# Mutations in a nanobody against a BlaI/MecI/CopY family regulator

The target was a BlaI/MecI/CopY family transcriptional regulator from Dubosiella: MKILTGREFEVMKVIWDANKSLSAGEIQNKLPDLSIYSVQQVLRKLLKDGFVYIEKSKIQVKALTRFFAPVIKESDYVHSFISPQSSFEIASWLIQETQDKEAIQRIEKLIREKKKEWESLDE

The starting nanobody, numbered sequentially along its chain: QVQLQESGGGLVQAGGSLRLSCAASGNTSNIYTDGWYRQAPGKEREFVAGIIFGTITKYADSVKGRFTISRDNAKNTVYLQMNSLKPEDTAVYYCAVSSNLAAVVTGEWDYWGQGTQVTVSS

Computed backbone of the complex, before any changes:
């Protein structure tokens, strides 16, 4: 399992929180403590390891601008470090503490779908 | 380096099942991503399924729900369980591996197998 460094995780967090692919400039705007050069060096490492890929490119201001997207979800990355017991505890805590009725409805749907799957195997 | 050997191909009736295997040998310590591709006659090679860290799976839309990729880390072997086979699944199937997680998206793989023929008759 490859482990993200502190800077790498900060860049990945910006990318994971976005609903779209981001340019190095857009990432840097969210990380004002890093220079554009530092962001670009982190992105080079993330590309080499495969945590991101270039989803698209556009010509902007006479130059080709690359837009980066994550290969794996944040939940996939975090899940690789969390035991099954801790995963259950986090899910239980979410259910107990959430005020989001739509989140509960989505969880309920997942449970129903899983129960249907088990019923078909038992038959 | 890394050598890949596919097996499990053959002739099967439509609706049937096959299980493909890809055994990896050599220096596999930095291989994190495995994939299956297929190439039908006269067509370009296309992505079928990928697995990252032995757990995170991705599938082509045409095979979702019918095919399952998995990995046995102890045997350094990746599998493709193919159920509900259709004549359009007929192709040479190739396994591939990479140290770069993005191979499943980019299609750029470090090592490729030689391929195994799958033929689905109607």
């Amino acid at each position: 399992m490859k482990i993200l460094t502190g800077r790498e995780f900060e860049v990945m967090k910006v990318i994971w929180d976005a609903n779209k692919s981001l340019s190095a400039g857009e990432i840097q705007n969210k990380l004002p403590d890093l220079s554009i050069y530092s962001v670009q060096q982190v992105l080079r490492k993330l590309l080499k390891d495969g945590f991101v890929y270039i989803e698209k490119s556009k010509i902007q201001v006479k130059a080709l601008t690359r837009f980066f997207a994550p290969v794996i979800k944040e939940s996939d990355y975090v899940h690789s470090f969390i035991s099954p017991q801790s995963s259950f505890e986090i899910a239980s805590w979410l259910i107990q503490e959430t005020q989001d009725k739509e989140a509960i409805q989505r969880i309920e749907k997942l449970i129903r779908e899983k129960k249907k799957e088990w019923e078909s195997l038992d038959e | 380096q890394v050598q890949l050997q596919e097996s499990g191909g053959g002739l099967v009736q439509a609706g049937g099942s096959l299980r493909l295997s890809c055994a990896a040998s050599g220096n596999t310590s930095n291989i994190y991503t495995d994939g299956w591709y297929r190439q039908a006659p006269g067509k370009e090679r296309e992505f079928v399924a990928g697995i990252i860290f032995g757990t995170i799976t991705k599938y082509a839309d045409s095979v979702k729900g019918r095919f399952t990729i998995s990995r046995d880390n102890a045997k350094n072997t990746v599998y493709l369980q193919m159920n509900s086979l259709k004549p359009e699944d007929t192709a040479v199937y190739y396994c591939a591996v990479s140290s770069n997680l993005a191979a499943v998206v980019t299609g750029e793989w470090d090592y490729w197998g030689q391929g195994t023929q799958v033929t689905v008759s109607s």

All structures and binding outcomes here were computed, not measured.

## A to V at position 102

The starting design was the first template. Its A102, in CDR3, lay against target G50. Mutation to V brought a large predicted loss, and no reliable binding pose emerged. A branched side chain probably needed more room than this spot offered.

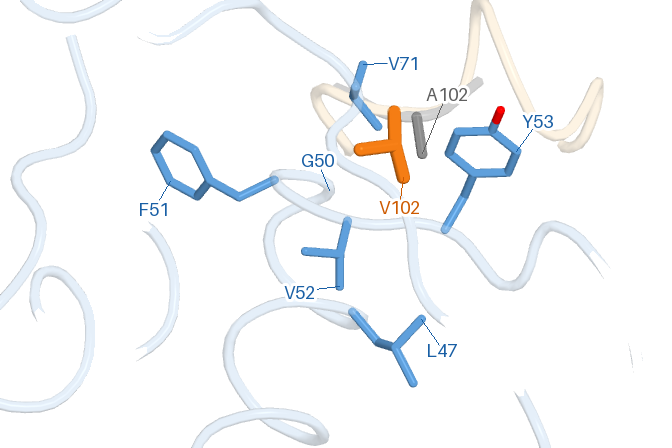
A to V at position 102, overlaid on the template's pose near target G50, with the old side chain gray, the new one orange and target residues blue. The close-ups each come from a single predicted structure, whose polar contacts are dashed; some don't hold up in repeat predictions, and the text doesn't count them.

## F to K at position 53

Binder F53, in CDR2, rested on target M1. With K there, predicted binding was essentially unchanged, and the template stayed. K53 found no stable partner, binder Y32 left target K2, and binder N100 lost its hydrogen bonds to the backbone of target L47 and K48. These changes did not explain the neutral result.

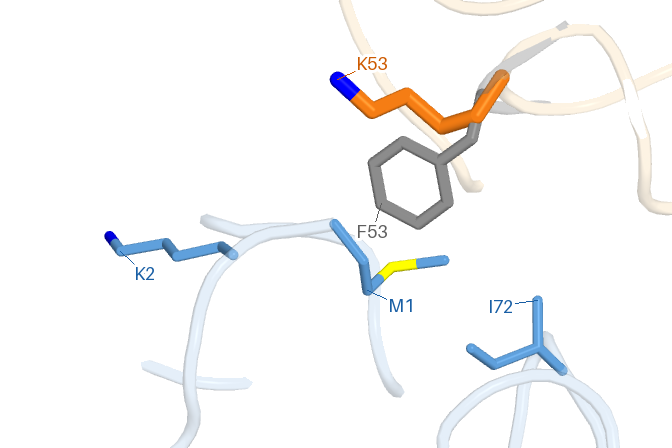
F to K at position 53, with target M1, K2 and I72.

## N to W at position 100

In CDR3, N100 hydrogen-bonded to the backbone of target L47 and K48. The predicted loss with W was large, leaving no dependable pose. A bulky ring presumably could not replace a small amide at this helix end.

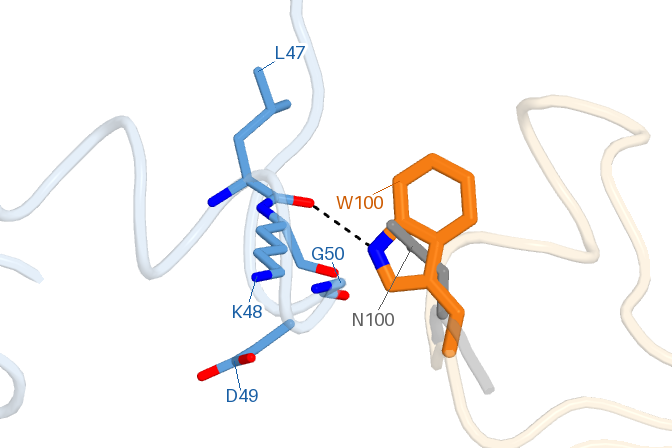
N to W at position 100, with target L47 through G50.

## F to Y at position 53

This mutation added a hydroxyl to the binder ring touching target M1. It gave a predicted gain and became the template. Binder Y53 kept that contact and hydrogen-bonded to the backbone of target K2, a plausible source of the gain. Meanwhile, binder Y32 left target K2, binder A102 left target G50, and binder L101 lost its backbone hydrogen bond with target D49.

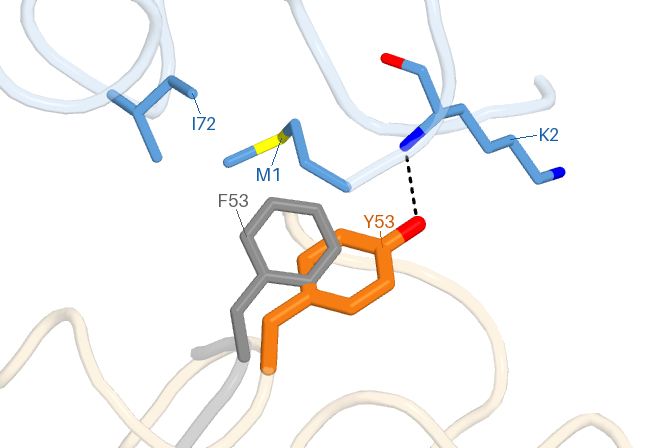
F to Y at position 53, with target M1, K2 and I72.

## L to M at position 101

The template's L101, in CDR3, touched only target G50. M produced a predicted gain and was carried forward. It reached target M1, G50, F51 and I72, while binder A102 returned to target G50. The longer, flexible side chain probably fitted this hydrophobic patch better than branched L.

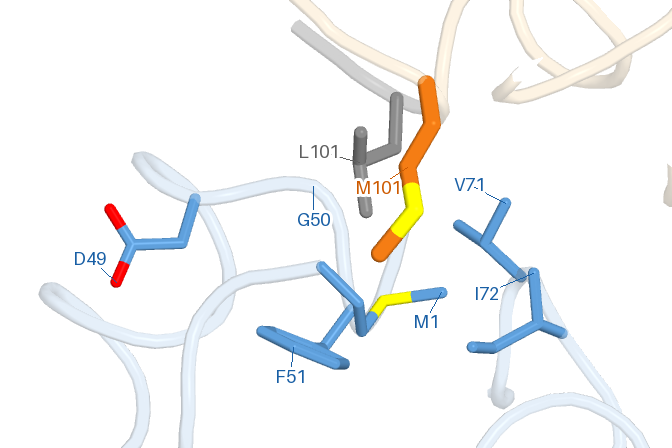
L to M at position 101, with target M1, G50, F51 and I72.

## K to Y at position 58 and V to F at position 105

Binder K58, in CDR2, hydrogen-bonded to the backbone of target V71, and V105, in CDR3, leaned on target Y53. Together the mutations yielded a predicted gain, making this candidate the template. Y58 preserved the hydrogen bond and F105 covered both target Y53 and V71, although binder A102 eased away from target G50. Broader hydrophobic packing may have helped, but neither mutation could be credited alone.

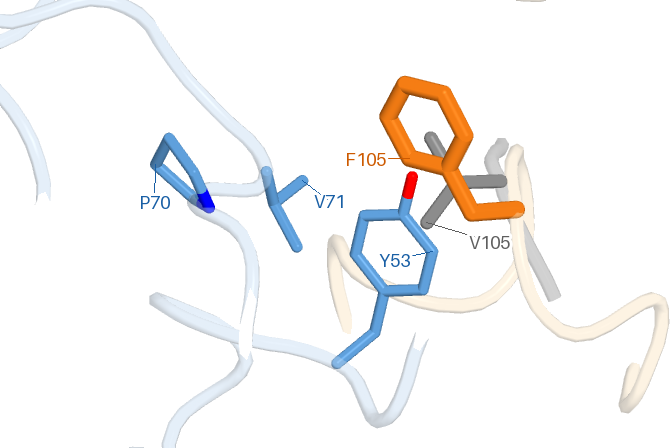
V to F at position 105, with target Y53, P70 and V71.

## D to E at position 34

Binder D34, in CDR1, had no lasting contact with the target. Lengthening it to E made no appreciable predicted difference, so the template was kept. E34 also lacked a partner, probably lying too far away to matter.

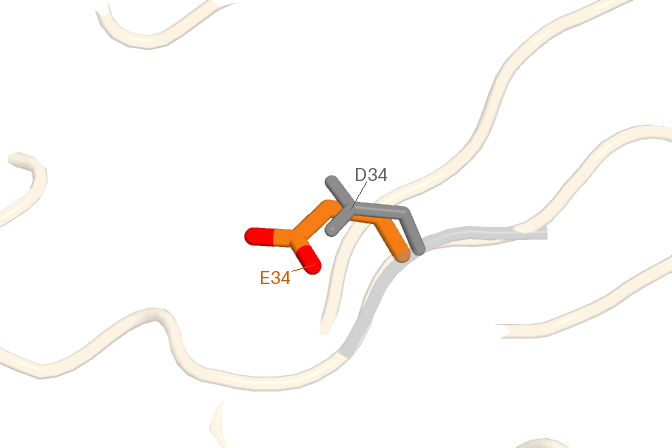
D to E at position 34, with no target residue near enough to draw.

## N to L at position 100 and M to E at position 101

Binder N100 hydrogen-bonded to the backbone of target K48, while M101 sat among target M1, G50, F51 and I72. A large predicted loss followed the double mutation, with no trustworthy pose. Either change could have been responsible: L has no side-chain hydrogen-bond donor, and E would bring charge into a hydrophobic patch.

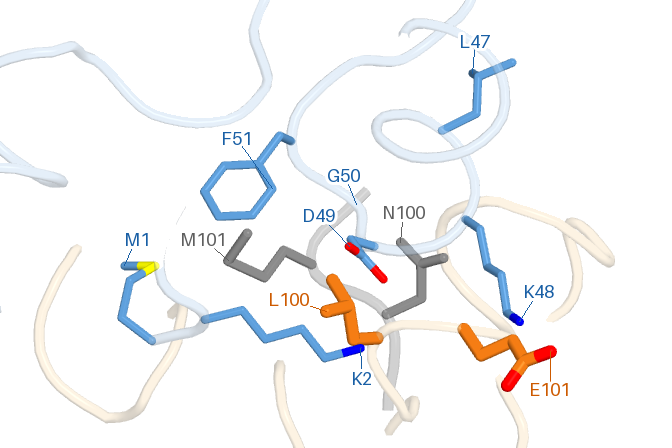
N to L at position 100 and M to E at position 101, overlaid on the template's pose near target M1, K48, G50 and F51.

## Y to R at position 53 and T to Q at position 106

Binder Y53 lay on target M1, and T106, in CDR3, grazed the target's own Y53. This candidate showed a predicted loss and was set aside. R53 still touched target M1, and Q106 settled against target Y53. The contacts offered no explanation, and the two effects could not be separated.

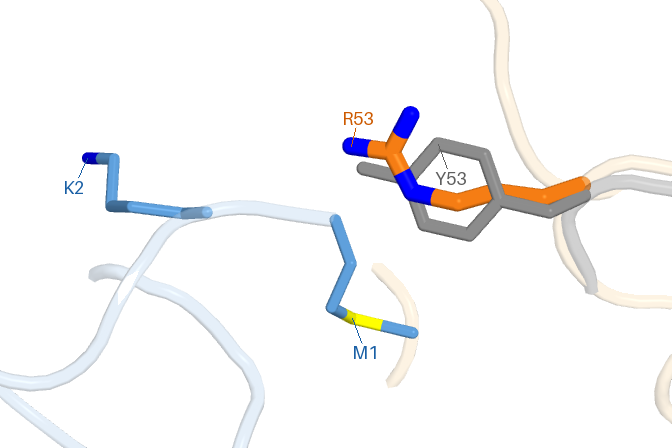
Y to R at position 53, with target M1 and K2.

## I to F at position 56

In CDR2, I56 nestled against target I72 and D76. Introducing F caused a large predicted loss. The ring kept target D76 but traded I72 for M1, suggesting that the smaller aliphatic side chain fitted against I72 in a way the ring could not.

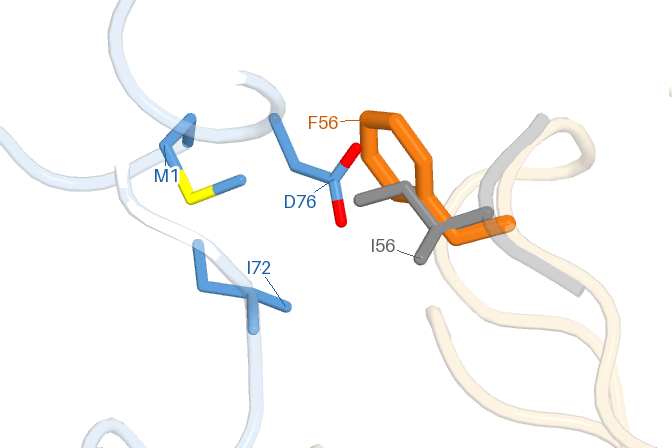
I to F at position 56, with target M1, I72 and D76.

## F to Y at position 105

Binder F105 spanned target Y53 and V71. Predicted binding held level with Y, and the template retained F. Y105 touched the same pair, so the ring probably did the packing while the hydroxyl added little.

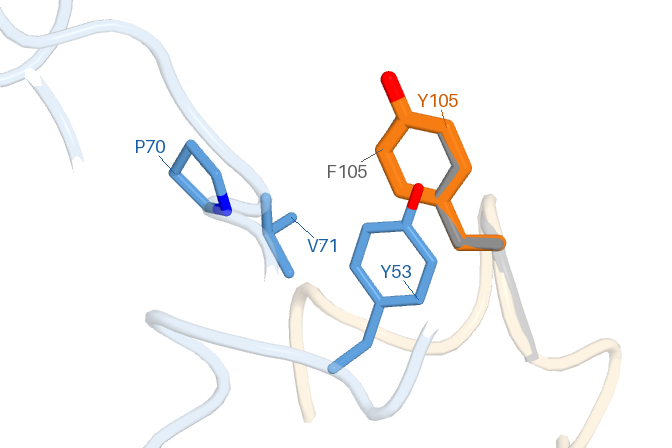
F to Y at position 105, with target Y53, P70 and V71.

## A to W at position 102

Binder A102 now just brushed target G50, V52, Y53 and V71. W led to a large predicted loss and no credible pose. As with V, crowding was the likely cause: light contacts need not mean spare room.

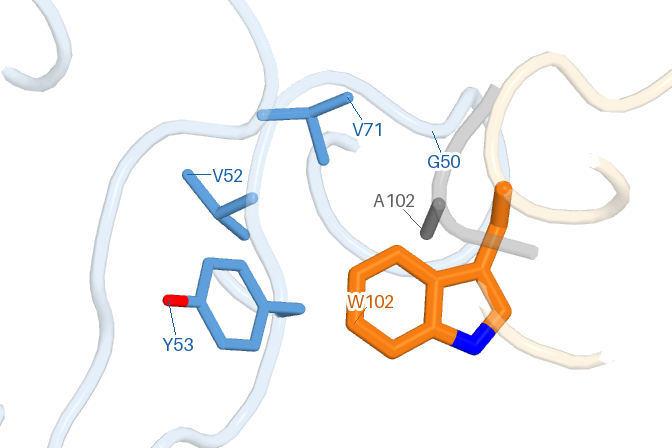
A to W at position 102, with target G50, V52, Y53 and V71.

## Y to W at position 58

Binder Y58 hydrogen-bonded to the backbone of target V71. The candidate with W registered a predicted loss and was dropped. W58 only skimmed that residue. K and Y both carry a donor at the tip, whereas the ring NH of W was probably poorly placed for this bond.

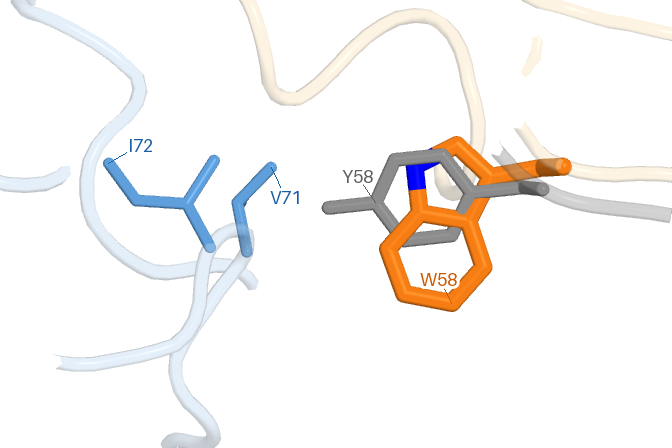
Y to W at position 58, with target V71 and I72.

## M to V at position 101 and V to I at position 104

Binder M101 contacted target M1, G50, F51 and I72, while its CDR3 neighbor V104 faintly touched target V71. The pair incurred a large predicted loss, and no pose was convincing. V101 was probably too short for the patch, though crowding by I104 could also have contributed.

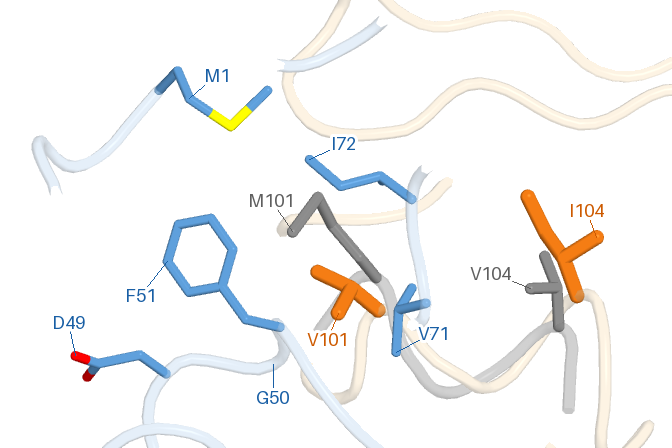
M to V at position 101 and V to I at position 104, with target M1, F51, V71 and I72.

## M to L at position 101 and F to V at position 105

Binder M101 bridged target M1, G50, F51 and I72, and F105 covered target Y53 and V71. Restoring both starting residues meant a large predicted loss. L101 kept target G50 and F51 and regained the backbone bond with D49, while V105 kept only target Y53. Binder Y32 and Y53 renewed their contacts with target K2, but these apparently could not offset the reduced hydrophobic packing.

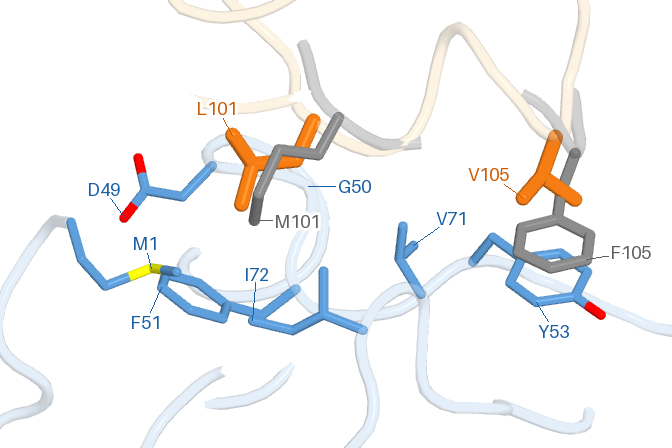
M to L at position 101 and F to V at position 105, with target M1, F51, Y53, V71 and I72.

## M to L at position 101

Here binder M101, with its contacts to target M1, G50, F51 and I72, was replaced while F105 remained. The result was a large predicted loss. L101 touched only target G50, supporting the inference that M mattered for its reach. This mutation alone could account for the previous candidate's loss, leaving the contribution of F105 unresolved.

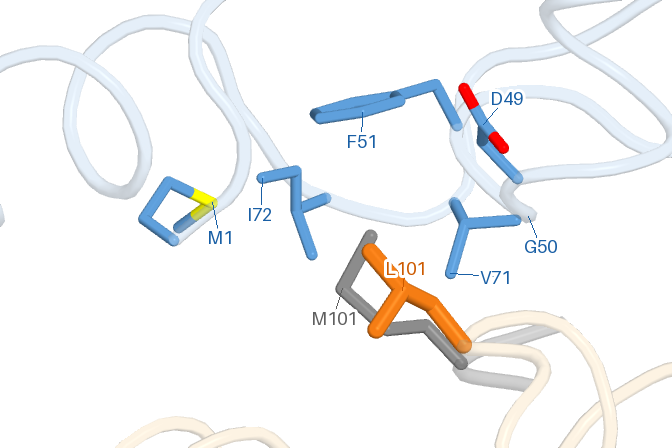
M to L at position 101, with target M1, G50, F51 and I72.

## The final design

The best design overall carried F to Y at position 53, K to Y at position 58, L to M at position 101 and V to F at position 105. It showed a large predicted gain over the start, with a confidently modelled interface.

Its sequence: QVQLQESGGGLVQAGGSLRLSCAASGNTSNIYTDGWYRQAPGKEREFVAGIIYGTITYYADSVKGRFTISRDNAKNTVYLQMNSLKPEDTAVYYCAVSSNMAAVFTGEWDYWGQGTQVTVSS

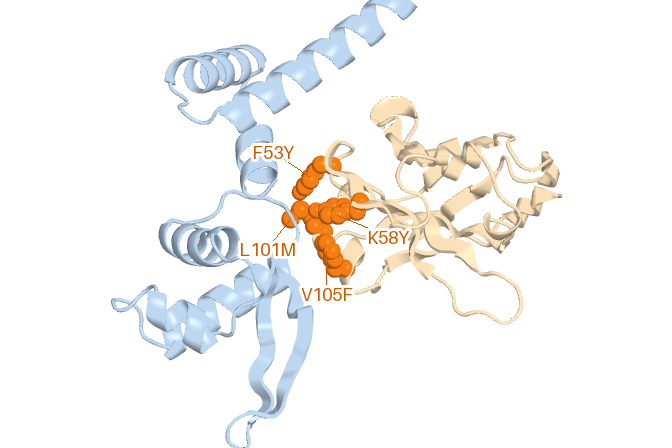
The final complex, with the target pale blue, the binder pale orange and the mutated side chains as orange spheres.

## What the predictions favored

The predictions favored hydrophobic packing flanked by hydrogen bonds to the target's backbone. The clearest preference was for long, flexible M at binder position 101, reaching target M1, G50, F51 and I72. Aliphatic I at position 56 suited target I72 and D76. Either F or Y at position 105 covered target Y53 and V71, though the ring's benefit was never isolated. Y was preferred at binder position 53, against target M1, although its bond to target K2 did not persist in the final model.

The backbone bonds called for well-placed donors: N at binder position 100 for target K48, and Y at position 58 for target V71, a bond that K also made.

The predictions argued against enlarging binder A102, placing W at position 58 or 100, placing F at position 56, and returning to L at position 101. E and V at position 101, L at 100, I at 104, R at 53 and Q at 106 appeared only in paired mutations with predicted losses, so the case against each was less certain.